Interviewer: A lysine sits on a strand of this target, a positive charge among aromatic and aliphatic neighbours. The protein is a bacterial DUF6883 domain-containing protein, with this sequence: MKLPAAERAVIESAKIRDYLLSTSHPVGRFKAPFFASLGYTSANWHRLEADLRDLAISGDTEPGHDSPYGQKYEIRGTLKSPSGKLAEVVTIWIILFGGDVPQFVTAFPGETT

The starting design is a helical minibinder of 63 residues: DILKRRVVKSLVKKAEKLLKARGGKSEELKSILKVMREYLEKGSDDLDVDEIRETVYRFEEQQ

Predicted structure:
Amino acid sequence: MKLPAAERAVIESAKIRDYLLSTSHPVGRFKAPFFASLGYTSANWHRLEADLRDLAISGDTEPGHDSPYGQKYEIRGTLKSPSGKLAEVVTIWIILFGGDVPQFVTAFPGETT
Amino acid sequence: DILKRRVVKSLVKKAEKLLKARGGKSEELKSILKVMREYLEKGSDDLDVDEIRETVYRFEEQQ
Repeated sequence: MKLPAAERAVIESAKIRDYLLSTSHPVGRFKAPFFASLGYTSANWHRLEADLRDLAISGDTEPGHDSPYGQKYEIRGTLKSPSGKLAEVVTIWIILFGGDVPQFVTAFPGETT
Repeated sequence: DILKRRVVKSLVKKAEKLLKARGGKSEELKSILKVMREYLEKGSDDLDVDEIRETVYRFEEQQ
């Protein structure tokens, strides 16, 4: 099953620049070393956005955890990173109730063991 | 937002239990708790409840 309307998915630039890649965000900073180790930086933040969009379009979804705000979807996949490293990632998307396009929620390092 | 506050209060309880189970030794759970408590006290505009819920779920799955 593919993410509904994946080609129109919304990824807020702040979610990339000020959360996933931020070393000072109170929640996101615990994810930033993972992405930095793959070669994602504030200078090439568009590359991470593009890679997450590609994953959303090509990946198979699982239903996400329940949310009072919408339908969540979980997509597991492989990033081919700027450093040349391959890394597993889990991405979370939501289609808000009343809305029709997915919005990026967050990403985690995927299972390595 | 009444729904958002109720969800955050529930997440605080879960995160507190998770932190206790780890002997108080998780900087990530401490940071998440701080953000949620500040929201409940001051009404922060920047709290993304769903991203915090996903992080809490990840900790629950690790038990």

What evidence do we have?

Designer: All structures are predicted, and every verdict on binding is computed from their interfaces, not measured. That lysine is the target's Lys72, facing binder helix 3. Each round edits the incumbent, the best design so far.

Interviewer: We begin with L3W+K4L+E54H. What do the old residues touch?

Designer: In binder helix 1, Leu3 rests on target Pro68 and Tyr69, and Lys4 grazes Tyr69. Glu54, in helix 3, forms a salt bridge with target Lys72, hydrogen-bonds to His65 and lies against Ile92, Thr106 and Phe108. Predicted affinity falls sharply. No reliable pose emerges, so the cause is unclear.

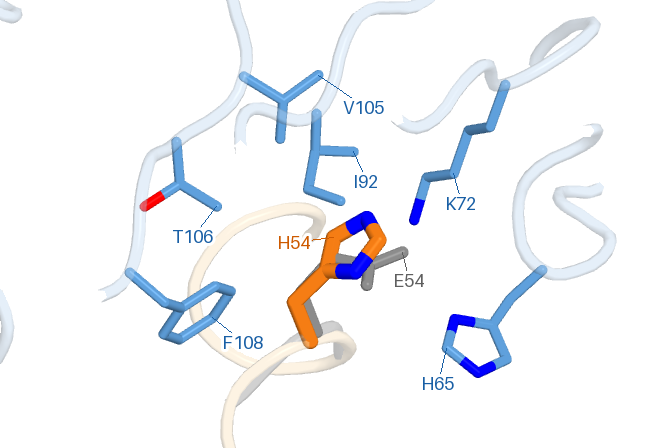
E54H overlaid on the incumbent's pose near target His65, Lys72 and Ile92, with the old side chain gray, the new one orange and target residues blue. The close-ups each come from a single predicted structure, whose polar contacts are dashed; the discussion ignores those that don't recur across predictions.

Interviewer: What about L3Y+E28Q+E54R?

Designer: Besides Leu3 and Glu54, this replaces binder Glu28, which leans on target Phe30 from helix 2. Predicted affinity falls steeply, and the binder's placement is uncertain. Arginine may be repelled by target Lys72.

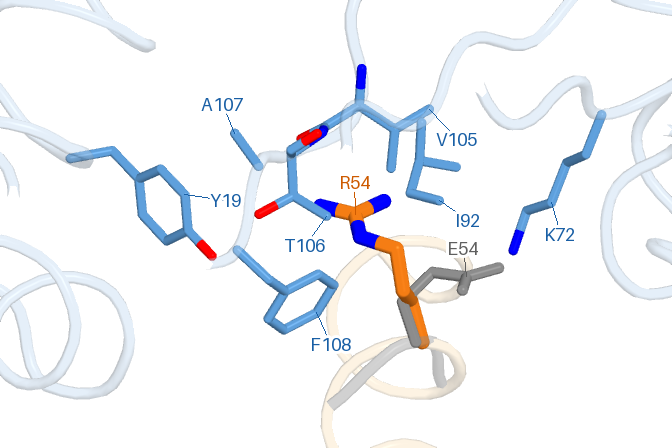
E54R overlaid on the incumbent's pose near target Lys72, Ile92 and Phe108.

Interviewer: And E28Q+D48T+E54R?

Designer: The additional position is binder Asp48, a loop residue salt-bridged to target Lys15. The result is a large fall in predicted affinity, without a dependable pose. Losing three acidic side chains plausibly suits this lysine-bearing site poorly.

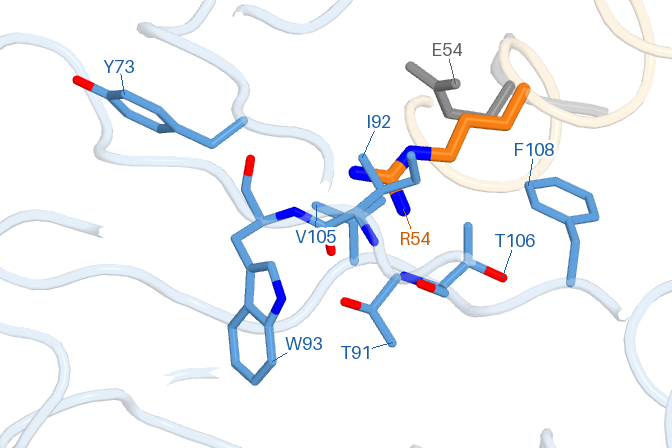
E54R overlaid on the incumbent's pose beside target Ile92, Thr106 and Phe108.

Interviewer: Next comes S31D+R53H.

Designer: Binder Ser31, in helix 2, touches target Phe30 and hydrogen-bonds to the Pro26 backbone. Binder Arg53, in helix 3, bonds to the target's Asp66 backbone but sits near the like charge of Lys72. Predicted affinity holds about level. Asp31 pairs with target Arg29, and His53 hydrogen-bonds to Lys72, perhaps just offsetting the lost backbone bonds.

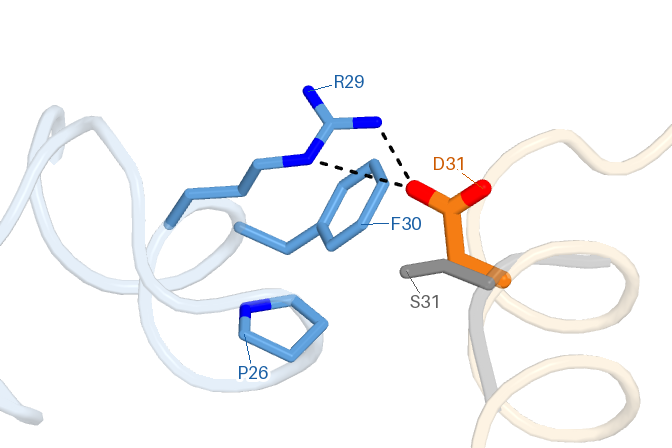
S31D with target Pro26, Arg29 and Phe30.

Interviewer: How does E28L+E54W+Y57R fare?

Designer: Glu28 and Glu54 change along with binder Tyr57, which lies against target His65. Predicted affinity falls a long way, and no pose is trustworthy. Tryptophan may be too bulky at 54, though its companions could also be responsible.

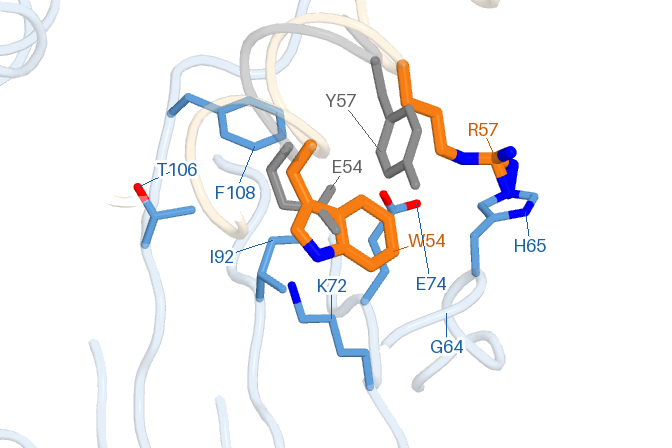
E54W and Y57R near target His65, Lys72 and Glu74.

Interviewer: And R53F+E54L+Y57F?

Designer: These binder positions all face the target's His65 and Asp66 loop. Predicted affinity falls heavily, with no convincing pose. The new side chains cannot hydrogen-bond, which may leave target His65 and Lys72 short of partners.

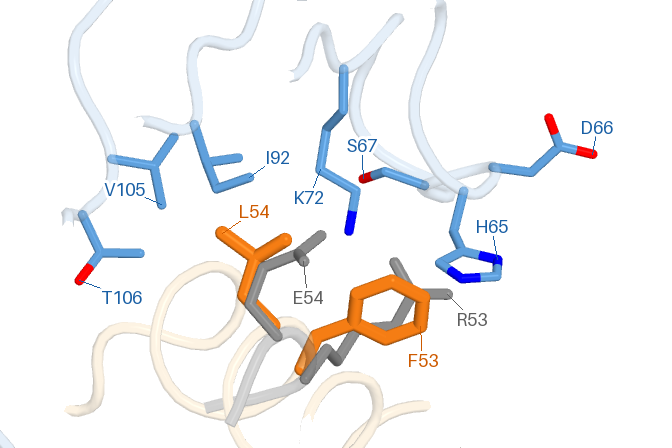
E54L and R53F near target His65, Asp66 and Lys72.

Interviewer: What happens with E28W+S31W+D50L?

Designer: Binder Glu28 and Ser31 both touch target Phe30, while binder Asp50, in helix 3, bonds to target Ser67 and pairs with Lys72. There is a steep fall in predicted affinity and no reliable pose. Crowding at Phe30 or the lost salt bridge could explain it.

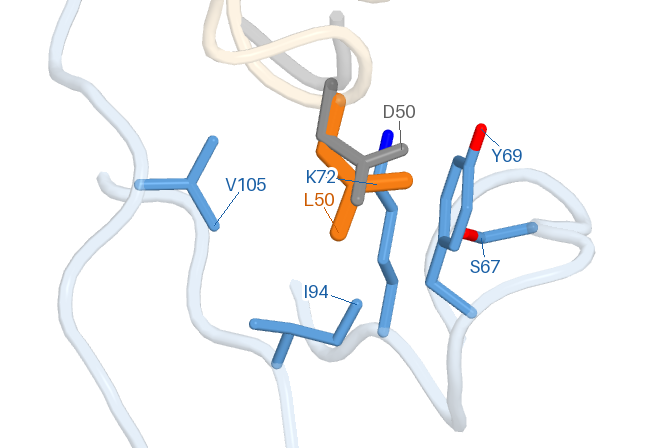
D50L overlaid on the incumbent's pose near target Ser67, Tyr69 and Lys72.

Interviewer: Then R53D+E54S?

Designer: Both flank target Lys72, Arg53 with a like charge and Glu54 with a salt bridge. Predicted affinity rises, and this becomes the incumbent. Asp53 takes over the salt bridge and a hydrogen bond to target His65. Ser54 bonds to Lys72 while still touching Ile92 and Phe108. Removing the repulsion probably helps, and a small polar residue may fit at 54 where the larger replacements do not, but neither edit is tested alone.

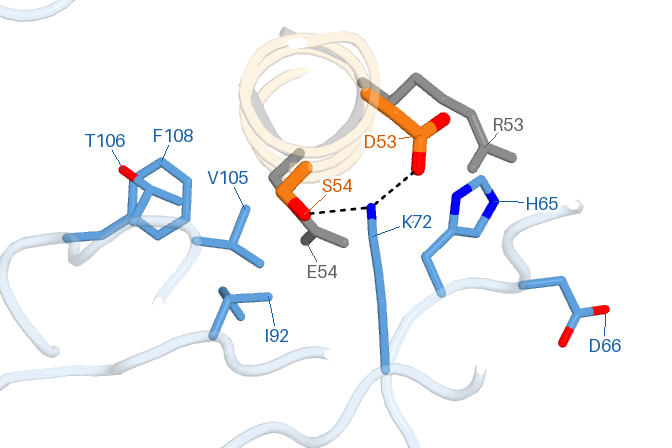
E54S and R53D with target His65, Lys72 and Ile92.

Interviewer: From there, V49I+D50E+R58Y?

Designer: All are in binder helix 3. Val49 only brushes target Tyr69, and Asp50 engages Ser67 and Lys72. Arg58 touches target Val90 and Phe108 and bonds to the Pro109 backbone, but lies near the positive Arg76. Predicted affinity rises, so all three edits carry forward. Ile49 now rests on Tyr69, the longer Glu50 keeps its polar partners while reaching Tyr69 and Ile94, and Tyr58 lies against Phe108. Fuller packing and less repulsion are the likely reasons.

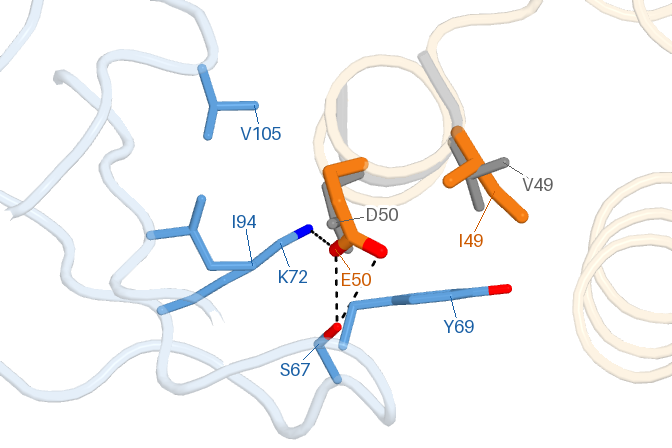
D50E and V49I with target Ser67, Tyr69, Lys72 and Ile94.

Interviewer: What does E28L+D53S do?

Designer: Binder Glu28 touches target Phe30, and Asp53 engages target His65 and Lys72. Predicted affinity falls. Leu28 still touches Phe30, but Ser53 keeps only a hydrogen bond to Lys72. Although binder Glu61 picks up His65, the missing salt bridge is a plausible cost.

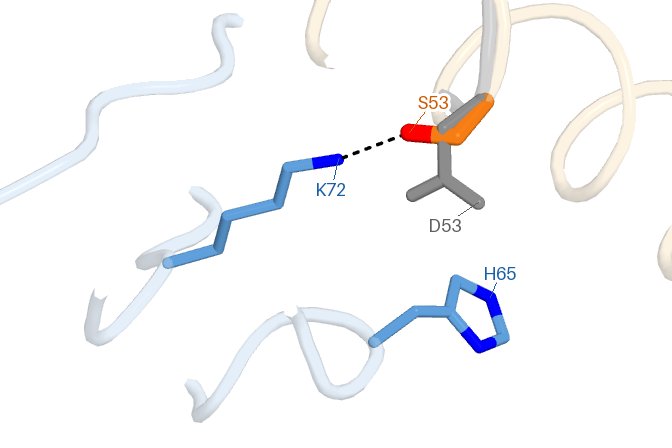
D53S with target His65 and Lys72.

Interviewer: And L3Y+V7E+E51V?

Designer: In binder helix 1, Leu3 rests on target Tyr69, and Val7 skims Pro68 and Tyr69. Glu51, in helix 3, hydrogen-bonds to target Tyr19 and lies against it and Val27. Here predicted affinity falls. Tyr3 and Glu7 make only glancing contact. Val51 touches Tyr19 and Val105 but loses the hydrogen bond and Val27, perhaps because it is too short.

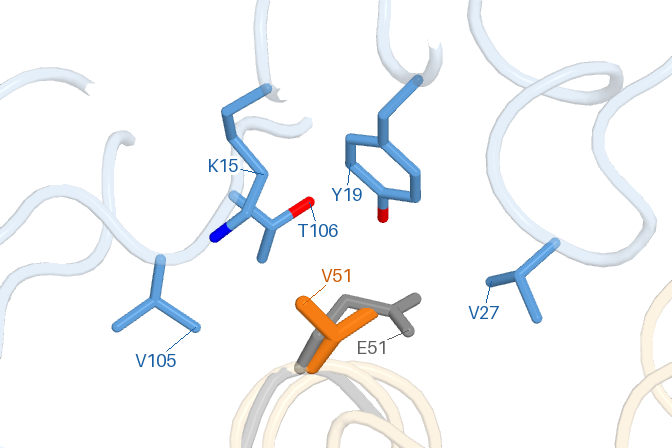
E51V with target Tyr19, Val27 and Val105.

Interviewer: How about V35T+E51D+Y58D?

Designer: Alongside Glu51, this replaces binder Val35, which meets target Pro26 from helix 2, and Tyr58, on target Phe108. The outcome is a fall in predicted affinity. Thr35 hardly reaches Pro26, and Asp58 offers Phe108 no ring. Asp51 bonds to target Tyr19 and Thr106 but misses Val27. Hydrogen bonds seem not to repay lost nonpolar contact.

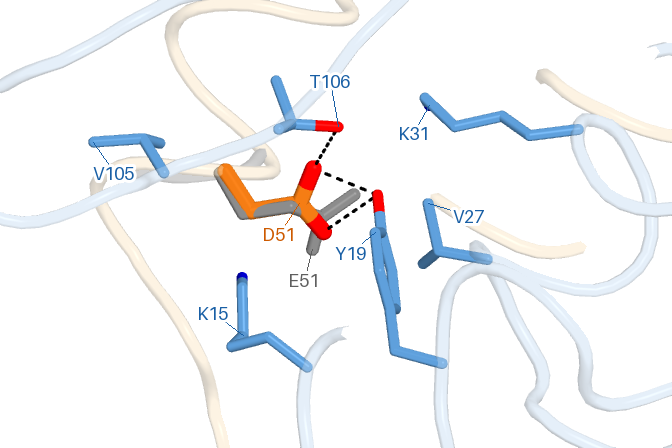
E51D with target Tyr19, Val27 and Thr106.

Interviewer: Next is I49L+E51D+Y57H.

Designer: Binder Ile49 rests on target Tyr69, Glu51 on Tyr19 and Val27, and Tyr57 on His65. Predicted affinity falls sharply. The pose shifts: Leu49 has no stable contact, and binder Leu3 and Lys4 lose their hold on Tyr69. His57 stays on His65, while Asp51 again misses Val27. Shape at 49 may help secure the target's Tyr69 loop.

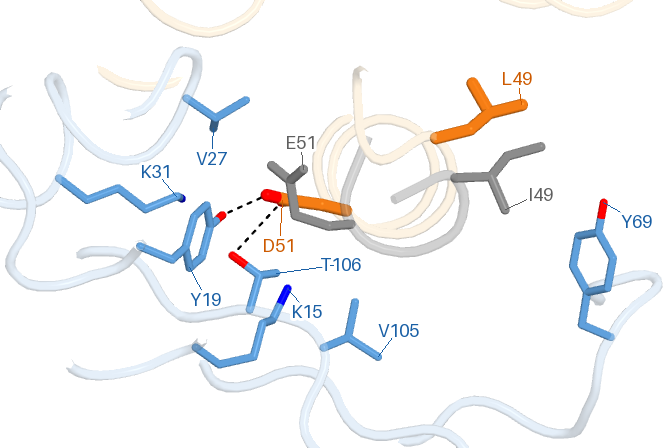
E51D and I49L with target Tyr19, Tyr69 and Thr106.

Interviewer: What about E51V+Y58D as a pair?

Designer: They replace the binder's contacts with target Tyr19, Val27 and Phe108. Predicted affinity falls relative to the incumbent. Val51 again trades Val27 for Val105, and Asp58 still touches Phe108, though binder Thr55 no longer does. Shorter side chains probably cover these surfaces less well.

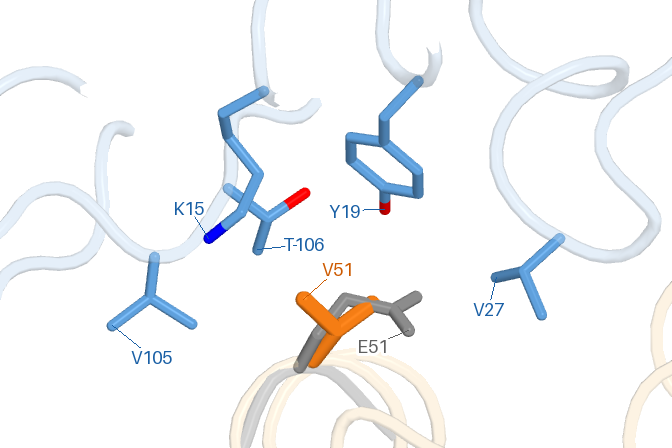
E51V beside target Tyr19, Val27 and Val105.

Interviewer: And I32L+I49F+E51M?

Designer: Binder Ile32, in helix 2, touches target Val27, Ile49 touches Tyr69, and Glu51 spans Tyr19 and Val27. Predicted affinity rises, giving a new incumbent. Leu32 keeps Val27, and Phe49 covers both target Pro68 and Tyr69. Met51 gives up the hydrogen bond but retains Tyr19 and Val27, suggesting that reach matters more than polarity there. Binder Ser31 also switches its hydrogen bond to target Arg29.

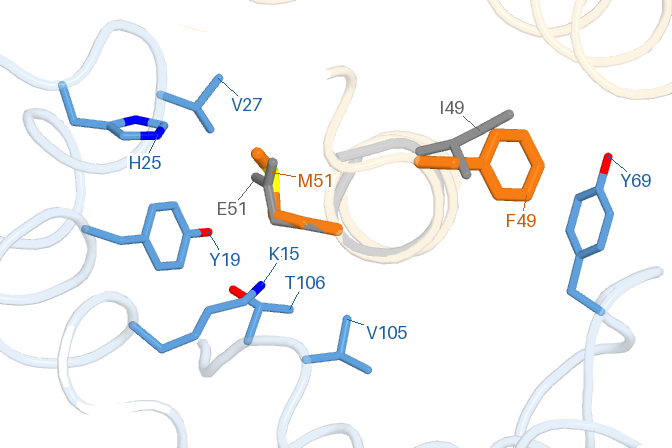
E51M and I49F with target Tyr19, Val27 and Tyr69.

Interviewer: What of E27D+M51E+E61D?

Designer: Binder Glu27 touches target Phe30, Met51 lies on Tyr19 and Val27, and Glu61 has no lasting partner. Predicted affinity falls. Asp27 keeps Phe30, Asp61 remains unengaged, and Glu51 regains its Tyr19 bond, while binder Asp53 packs less against target His65. Burying a charge at 51 may cost more than the bond returns, though the edit is not isolated.

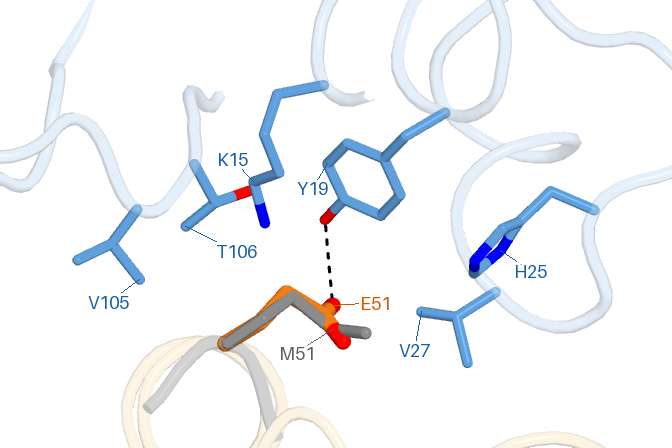
M51E with target Lys15, Tyr19 and Val27.

Interviewer: Which design is best overall?

Designer: The one carrying I32L+V49F+D50E+E51M+R53D+E54S+R58Y, with a confidently modelled interface and predicted affinity far above the start: DILKRRVVKSLVKKAEKLLKARGGKSEELKSLLKVMREYLEKGSDDLDFEMIDSTVYYFEEQQ

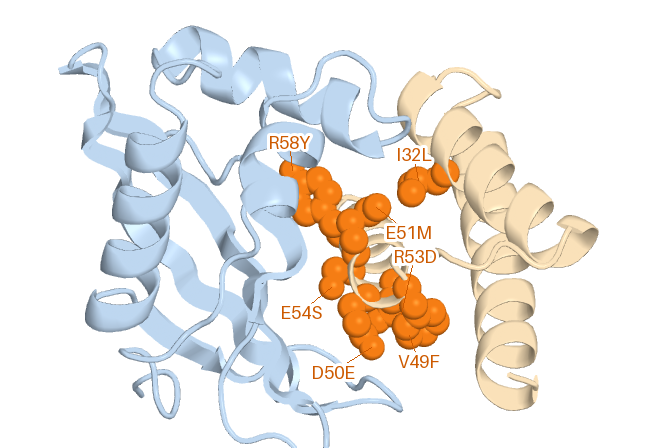
The whole final complex, target pale blue and binder pale orange, with side chains that differ from the start as orange spheres.

Interviewer: So what does this target want from a binder?

Designer: The predictions favor acidic residues at binder positions 50 and 53 and a small polar one at 54, all around target Lys72, with Asp48 retained opposite Lys15. They favor aromatic rings at 49, 57 and 58, against target Tyr69, His65 and Phe108, and a long nonpolar side chain at 51 spanning Tyr19 and Val27. Binder helix 1 adds contact with Tyr69, and helix 2 with Pro26, Val27 and Phe30. They disfavor positive charge beside Lys72, bulky or nonpolar replacements at 54, and short side chains at 51 and 58. Since the edits come in groups, these preferences remain inferences about combinations.